# A minibinder against the GntR family transcriptional regulator of Corynebacterium hindlerae

Target sequence: MVSLNTENPAPLYLQLRDSIVCEITAGRLKRGSKLGSVRSVAADFGINPATVKQSYDLLQEQGIVVTRGRQGTFVAVNSIDLLVQQLGILLDQGFSAAEIRSCLAQLEQEHAR

Starting binder: SRRRRRGAGELTPAEREILRRRLMNIGSYLIELKRRLRAGGLSEEEEREVRANIAEGRAAIEDVLEEYEAEEAAAQ

Folding the sequences together gives this model.
Amino acid sequence: MVSLNTENPAPLYLQLRDSIVCEITAGRLKRGSKLGSVRSVAADFGINPATVKQSYDLLQEQGIVVTRGRQGTFVAVNSIDLLVQQLGILLDQGFSAAEIRSCLAQLEQEHAR
Amino acid sequence: SRRRRRGAGELTPAEREILRRRLMNIGSYLIELKRRLRAGGLSEEEEREVRANIAEGRAAIEDVLEEYEAEEAAAQ
Repeated sequence: MVSLNTENPAPLYLQLRDSIVCEITAGRLKRGSKLGSVRSVAADFGINPATVKQSYDLLQEQGIVVTRGRQGTFVAVNSIDLLVQQLGILLDQGFSAAEIRSCLAQLEQEHAR
Repeated sequence: SRRRRRGAGELTPAEREILRRRLMNIGSYLIELKRRLRAGGLSEEEEREVRANIAEGRAAIEDVLEEYEAEEAAAQ
């Protein structure tokens, strides 16, 4: 699920943050799961460790992960909590409930059987 | 203010793409759970848990949207 997209104008640290959010909402990263170390993730994706740390700092600032010193960085929320948080953000950005429902229904229909 | 969306009506193509992308990320929980049901291989207990989690996720989405709509109505 995590991939760098050269057509995406968003900074890499936001792309990485969004990918981690997606993994949590999909249930592939559960509350208590340990994220890769900054150095390991940077090596795996061929990106600057500062970029990975920037992503982790943003996730921590948003309460999505928690850093426990040398033990590492851990997912602090479950999929439902994050889903609710992300919906609230969309509503705060001005999308209406009707627009959100319509789009969700369309996406669910696209992925149904 | 939450009323900043006073443009020319419906979503622009760019706004629609942003919404679709964000909702794909949000909805991936339910999509993945449904995929597991379709793939098979789950025990009866596992199927019950997955179906319960799907229902819980749908209810959580609806609760948030209903709360927002109630707040909009009260502000009218």

All structures and binding effects described here are computed predictions, not experimental results.

## The first helix and the target surface around F95

Design 1 makes two changes in the binder's first helix, I18->F and L23->M. I18 has no steady contact with the target, while L23 rests against the target's L90, I100, C103 and L104. Together the changes make predicted binding much stronger, and this design becomes the running best. F18 reaches the target's Q93 and F95, and M23 keeps the leucine's partners. The ring may cover more surface, or the flexible methionine may fit its hydrophobic site better, but this design cannot separate the two.

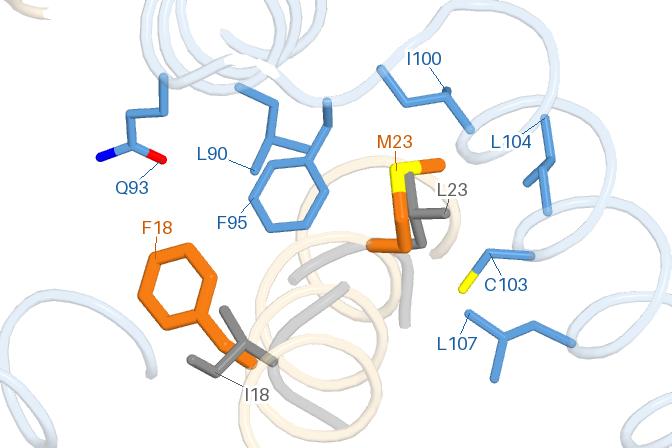
I18->F and L23->M near the target's L90, Q93, F95, I100, C103 and L104, with old side chains in gray, new ones in orange and target residues in blue. In every panel, a dashed line is a polar contact in that particular model; the text follows the consensus of the predictions, so the two can differ.

Design 2 combines L19->H with E69->D. L19 lies against the target's L90, F95, E99 and C103. E69, in the second helix, touches the target's A97 and forms a salt bridge with its R101. Benchmarked against the running best, the variant ranks far lower for predicted binding. H19 trades E99 and C103 for Q93, and D69 keeps the salt bridge but loses A97. A polar ring may suit this largely hydrophobic site poorly, though the shorter acid could also contribute.

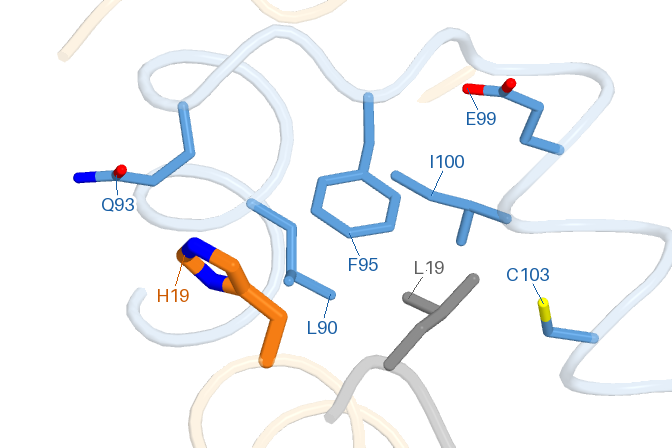
L19->H beside the target's L90, Q93, F95, E99, I100 and C103.

## Along the first helix and into the N-terminal loop

Design 3 introduces R21->Q, Y29->M and K34->Y. On the target, R21 touches N8, Y29 covers T25, S79, I80 and L83, and K34 forms a salt bridge with E108. Engineered into the running best, the changes loosen predicted binding. Q21 has no lasting contact, and M29 only grazes the target. Y34 hydrogen-bonds to E108 and reaches the target's H111 and A112, but has no charge to pair with the acid. Any of these losses could be responsible.

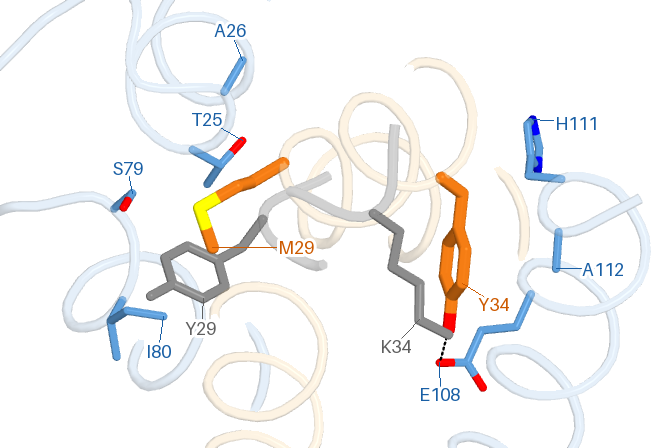
Y29->M and K34->Y with the target's T25, A26, S79, I80, E108, H111 and A112.

Design 4 tries R4->P in the binder's N-terminal loop, where the backbone of R4 hydrogen-bonds to the backbone of the target's Q93. The change leaves predicted binding about the same and is not kept. P4 makes no steady contact, which suggests that this loop hydrogen bond contributes little.

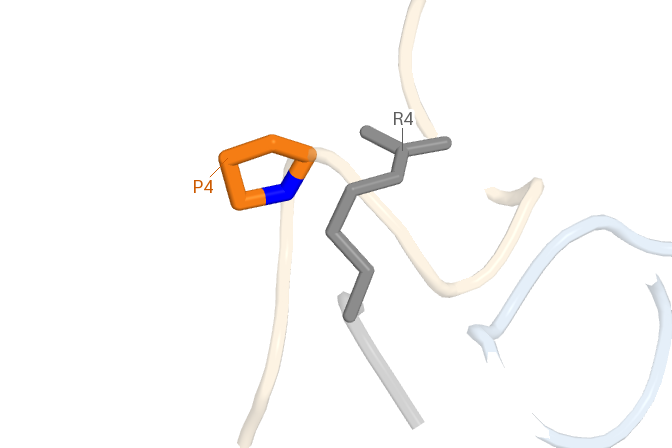
R4->P, with the old binder overlaid on the new pose and no target residue near enough to show.

## The hydrophobic contacts of both helices

Design 5 makes the change V64->I in the second helix, where the valine touches the target's V84 and L87. The variant ranks about level with the running best for predicted binding and is set aside. I64 keeps L87 and exchanges V84 for L91, so the extra carbon appears to shift the contact without improving it.

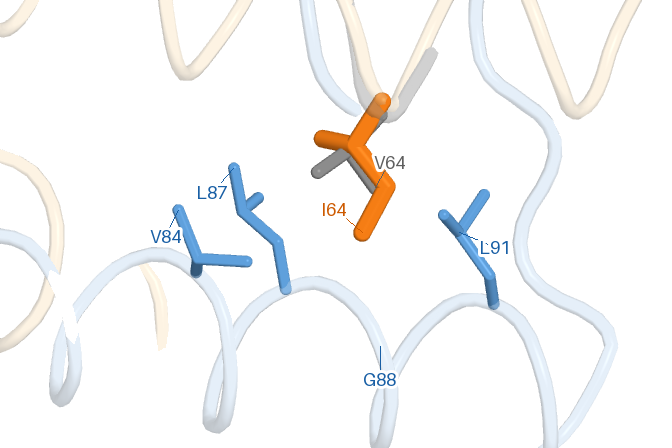
V64->I beside the target's V84, L87, G88 and L91.

Design 6 pairs L19->E with K34->H. L19 sits among the target's L90, F95, E99 and C103, and K34 pairs with its E108. In the model, these changes loosen binding to the target. E19 retains only F95, and the binder's neighboring F18 loses its contacts. H34 touches the target's E108 and A112, with a hydrogen bond in place of the salt bridge. An acid is probably ill suited to a hydrophobic site bordered by E99, although the lost lysine may matter too.

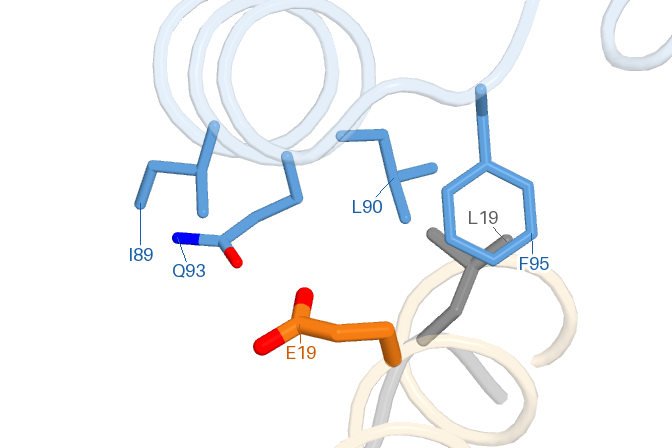
L19->E near the target's I89, L90, Q93 and F95, with the old binder overlaid on the new pose.

Design 7 makes the change G27->A in the first helix, where the glycine only brushes the target's L104. It makes predicted binding stronger, and the design becomes the running best. A27 rests against the target's L107, and the binder's L30 gains contact with L104. The methyl group probably fills a small gap, and alanine also favors a helix more than glycine does.

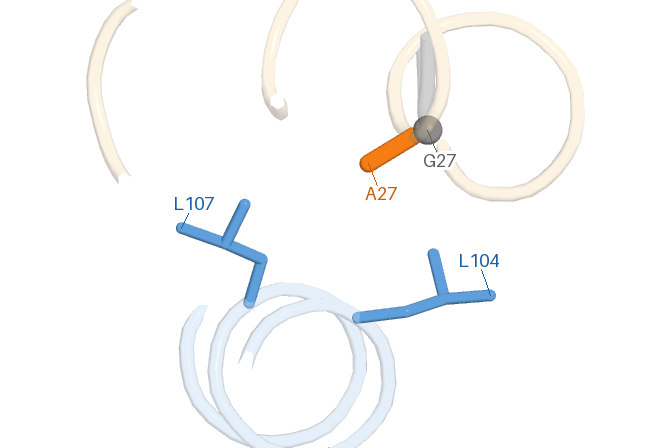
G27->A next to the target's L104 and L107.

Design 8 combines R4->P, L30->F and E62->K. On the target, R4 now just skims G94, L30 touches L104 and E108, and E62 forms a salt bridge with R101. Benchmarked against the running best, the variant ranks higher for predicted binding, and all three changes carry forward. F30 keeps the leucine's partners and extends to the target's L83, while P4 and K62 have no steady contacts. Fuller hydrophobic packing by the ring is a plausible reason, especially as R4->P alone made little difference, but the effects of F30 and K62 are not separated.

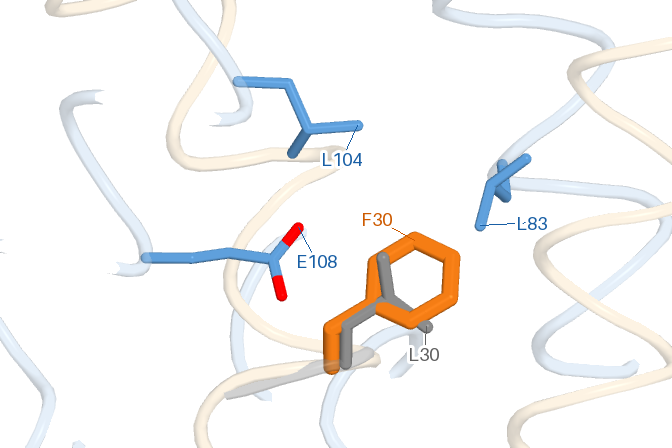
L30->F among the target's L83, L104 and E108.

Design 9 introduces F18->M and I31->V. F18 lies against the target's Q93 and F95, and I31 against its H111. Engineered into the running best, the pair greatly loosens predicted binding. M18 keeps only F95, and V31 still touches H111. The valine may cover the histidine ring less fully, but such modest contact differences do not explain so large a drop or show which change causes it.

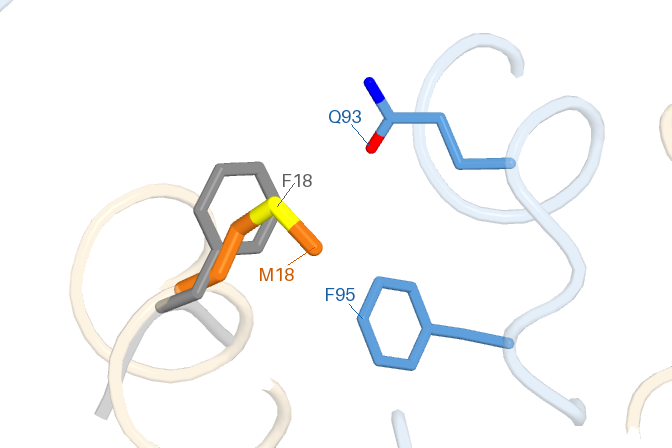
F18->M beside the target's Q93 and F95.

Design 10 tries V64->M, replacing the valine that touches the target's V84 and L87. Predicted binding is much the same, and the valine stays. M64 meets the same partners. Taken with the isoleucine result, this suggests a site that accepts several hydrophobic shapes and gains nothing from added length.

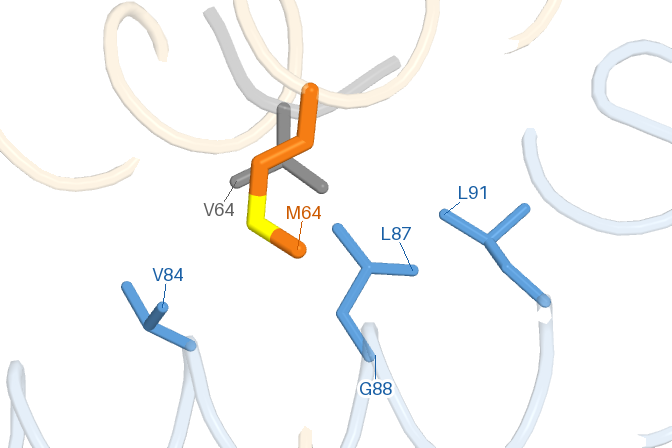
V64->M beside the target's V84, L87, G88 and L91.

## The first helix near the target's D18, T25 and H111

Design 11 makes the change N25->Y. The binder's N25 touches the target's V21, hydrogen-bonds to its Q86 and has a backbone hydrogen bond with its T25. The variant ranks far below the running best for predicted binding. Y25 adds contact with the target's C22 and hydrogen-bonds to its D18 instead of Q86. Meanwhile the binder's R22 loses a salt bridge to D18, and its R21 lets go of the target's N8. The bulky ring seems to disturb a polar network that accommodates asparagine well.

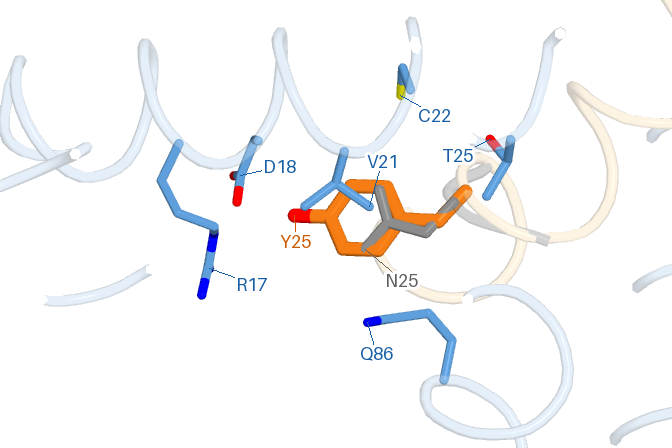
N25->Y among the target's R17, D18, V21, C22, T25 and Q86.

Design 12 tries I31->T, where the isoleucine leans on the target's H111. The change sharply loosens modelled binding. T31 makes only glancing contact with H111. Threonine is smaller and more polar, so the position probably needs isoleucine's hydrophobic bulk, a reading that also fits the valine in design 9.

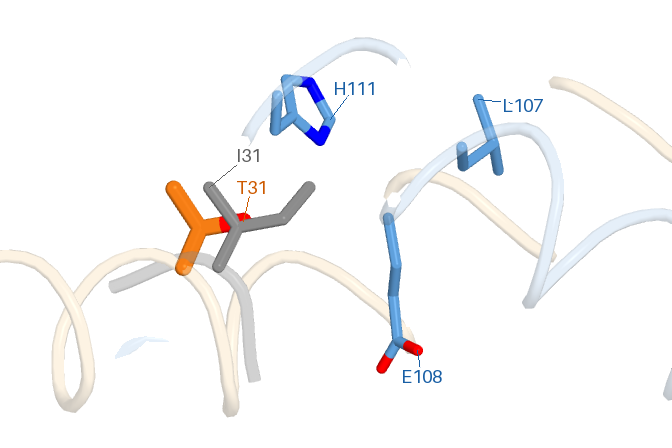
I31->T near the target's L107, E108 and H111.

Design 13 makes the change S28->T. The binder's S28 nestles against the target's C22 and hydrogen-bonds both to that residue's backbone and to the target's T25. The change makes predicted binding weaker. T28 touches the target's A26 and forms neither hydrogen bond. Its added methyl group likely keeps the hydroxyl from sitting where serine's does.

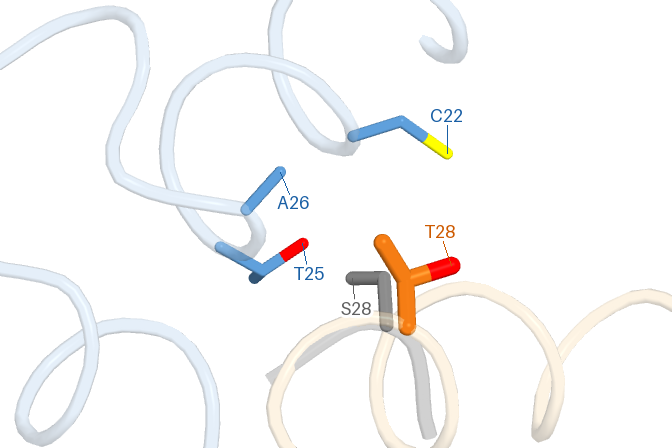
S28->T beside the target's C22, T25 and A26.

Design 14 reverses a charge with R22->E. The binder's R22 touches the target's L90 and forms a salt bridge with its D18, while also lying near its positively charged R17. Benchmarked against the running best, the variant ranks lower for predicted binding. E22 keeps L90 but now places a negative charge near D18. Attraction to D18 appears to count for more here than repulsion from R17.

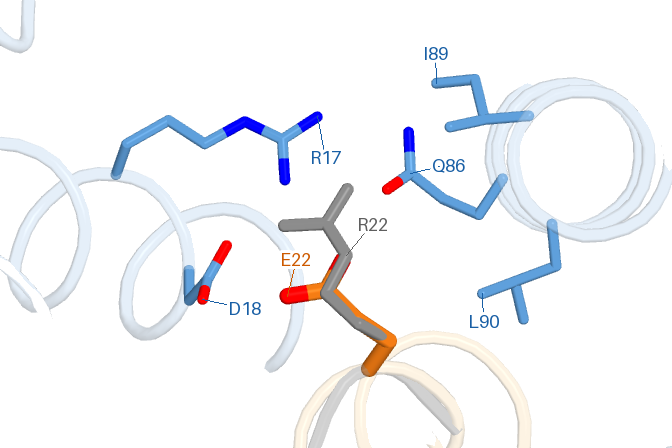
R22->E with the target's R17, D18, Q86, I89 and L90.

## Polar contacts and the edges of the interface

Design 15 combines S28->H with Y68->W. S28 hydrogen-bonds to the target's C22 backbone and T25, and Y68, in the second helix, rests on the target's L91. Engineered into the running best, the changes loosen predicted binding considerably. H28 touches C22 without either hydrogen bond, while W68 still meets L91. The lost serine bonds are a likely factor, as with threonine, though a cost from tryptophan cannot be excluded.

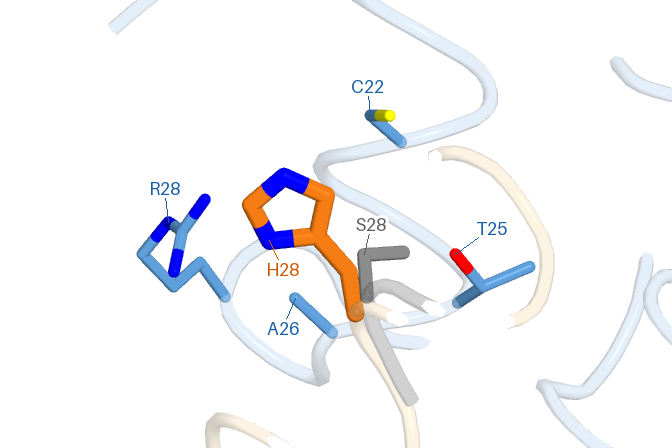
S28->H near the target's C22, T25, A26 and R28.

Design 16 tries R3->E in the N-terminal loop. R3 touches the target's Q93 and G94 and hydrogen-bonds to the Q93 backbone. The change makes little difference to predicted binding and is not adopted. E3 has no steady contact, and the binder's R6 loses its salt bridge with the target's E99. As with position 4, these loop contacts seem dispensable.

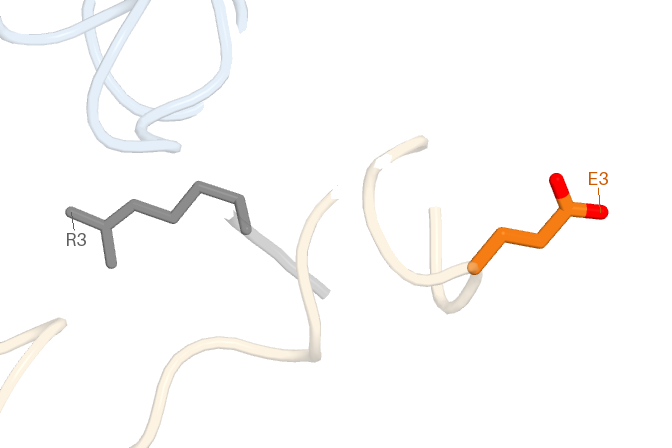
R3->E, with the old binder overlaid on the new pose and no target residue within drawing range.

Design 17 pairs F18->I with R22->H. F18 contacts the target's Q93 and F95, and R22 touches its L90 and pairs with its D18. The variant ranks below the running best for predicted binding. I18 keeps only F95, and H22 keeps L90 without the salt bridge. A shorter, mostly neutral histidine is probably a poor partner for D18, but this design alone cannot assign the loss.

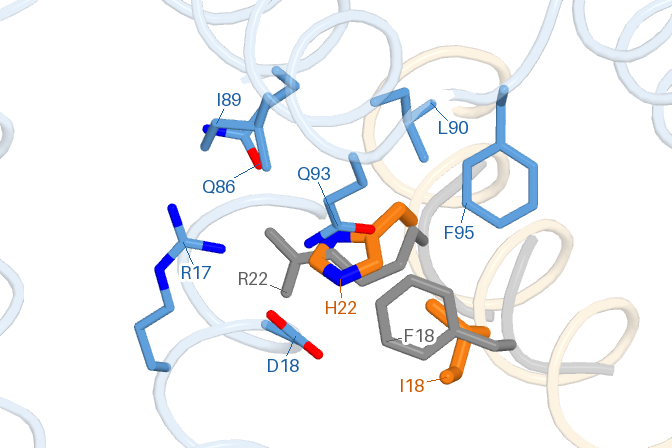
F18->I and R22->H with the target's R17, D18, Q86, I89, L90, Q93 and F95.

Design 18 introduces I26->T, S28->Q and R38->Y. On the target, I26 lies against L83, Q86 and L87, S28 hydrogen-bonds to C22 and T25, and R38 touches A112 and hydrogen-bonds to the H111 backbone. Together the changes greatly loosen predicted binding. T26 loses Q86 and brings a hydroxyl up against the leucines. Q28 touches the target's C22 and A26 without hydrogen bonds, and Y38 has no steady contact. Each change gives something up, so the cost may be shared.

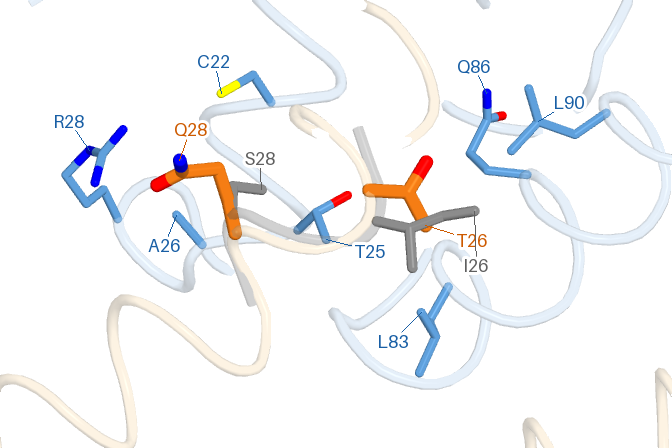
I26->T and S28->Q with the target's C22, T25, A26, R28, L83, Q86 and L90.

Design 19 makes the change F18->I alone, replacing the ring that meets the target's Q93 and F95. Predicted binding is about the same, and the running best keeps F18. I18 holds on to F95, which seems to be enough. This points to R22->H as the cost in design 17 and hints that L23->M matters more in design 1, though the background has since changed. The salt bridge from the binder's R22 to the target's D18 also disappears here, so that bridge alone may not explain the preference for arginine.

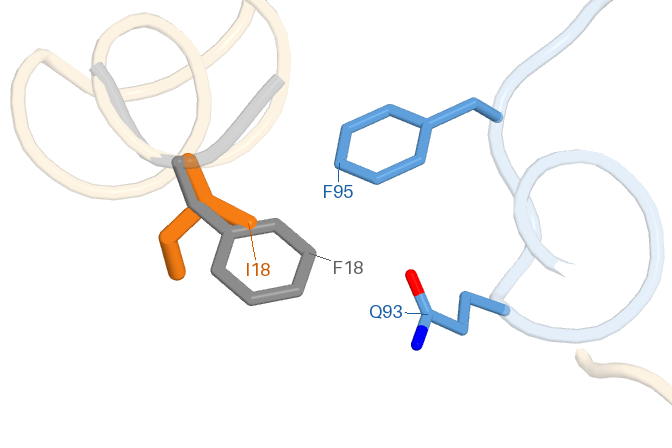
F18->I beside the target's Q93 and F95.

## The complex as a whole

The best design overall is design 8, which carries R4->P, I18->F, L23->M, G27->A, L30->F and E62->K. Its predicted binding is far stronger than that of the starting binder, and its interface is modelled with confidence.

Final binder: SRRPRRGAGELTPAEREFLRRRMMNIASYFIELKRRLRAGGLSEEEEREVRANIAEGRAAIKDVLEEYEAEEAAAQ

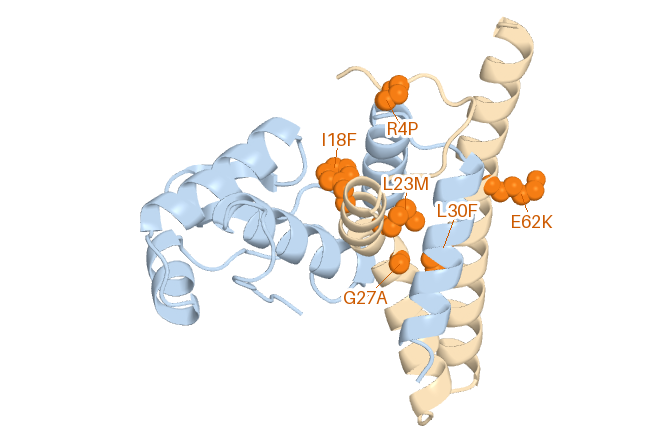
The whole final complex, with the target in pale blue, the binder in pale orange and the side chains that differ from the start as orange spheres.

## What this target wants from a binder

The predictions favor a first helix that lays hydrophobic side chains along the target's L83, L87, L90, F95, I100, C103, L104 and L107. The binder does this with L19, M23, I26, A27 and F30. Of these, only alanine in place of glycine at 27 is shown to help by itself. Isoleucine is favored at binder position 31, against the target's H111. The second helix adds I61, V64, L65 and Y68 along the target's L83, V84, L87 and L91.

At the polar edge, the models prefer serine at binder position 28 to hydrogen-bond with the target's C22 and T25, a compact asparagine at 25 beside Q86, and arginine at 22 near D18. The binder's Y29 and its K34, paired with the target's E108, also look worth keeping, although they are only replaced alongside other changes.

The predictions leave room at binder position 18 for phenylalanine or isoleucine, at 64 for valine, isoleucine or methionine, and at loop positions 3 and 4. They argue against anything larger than serine at 28, a bulky ring at 25, an acid or histidine at 22, a smaller or polar residue at 31 and, less certainly, a polar or charged residue at 19.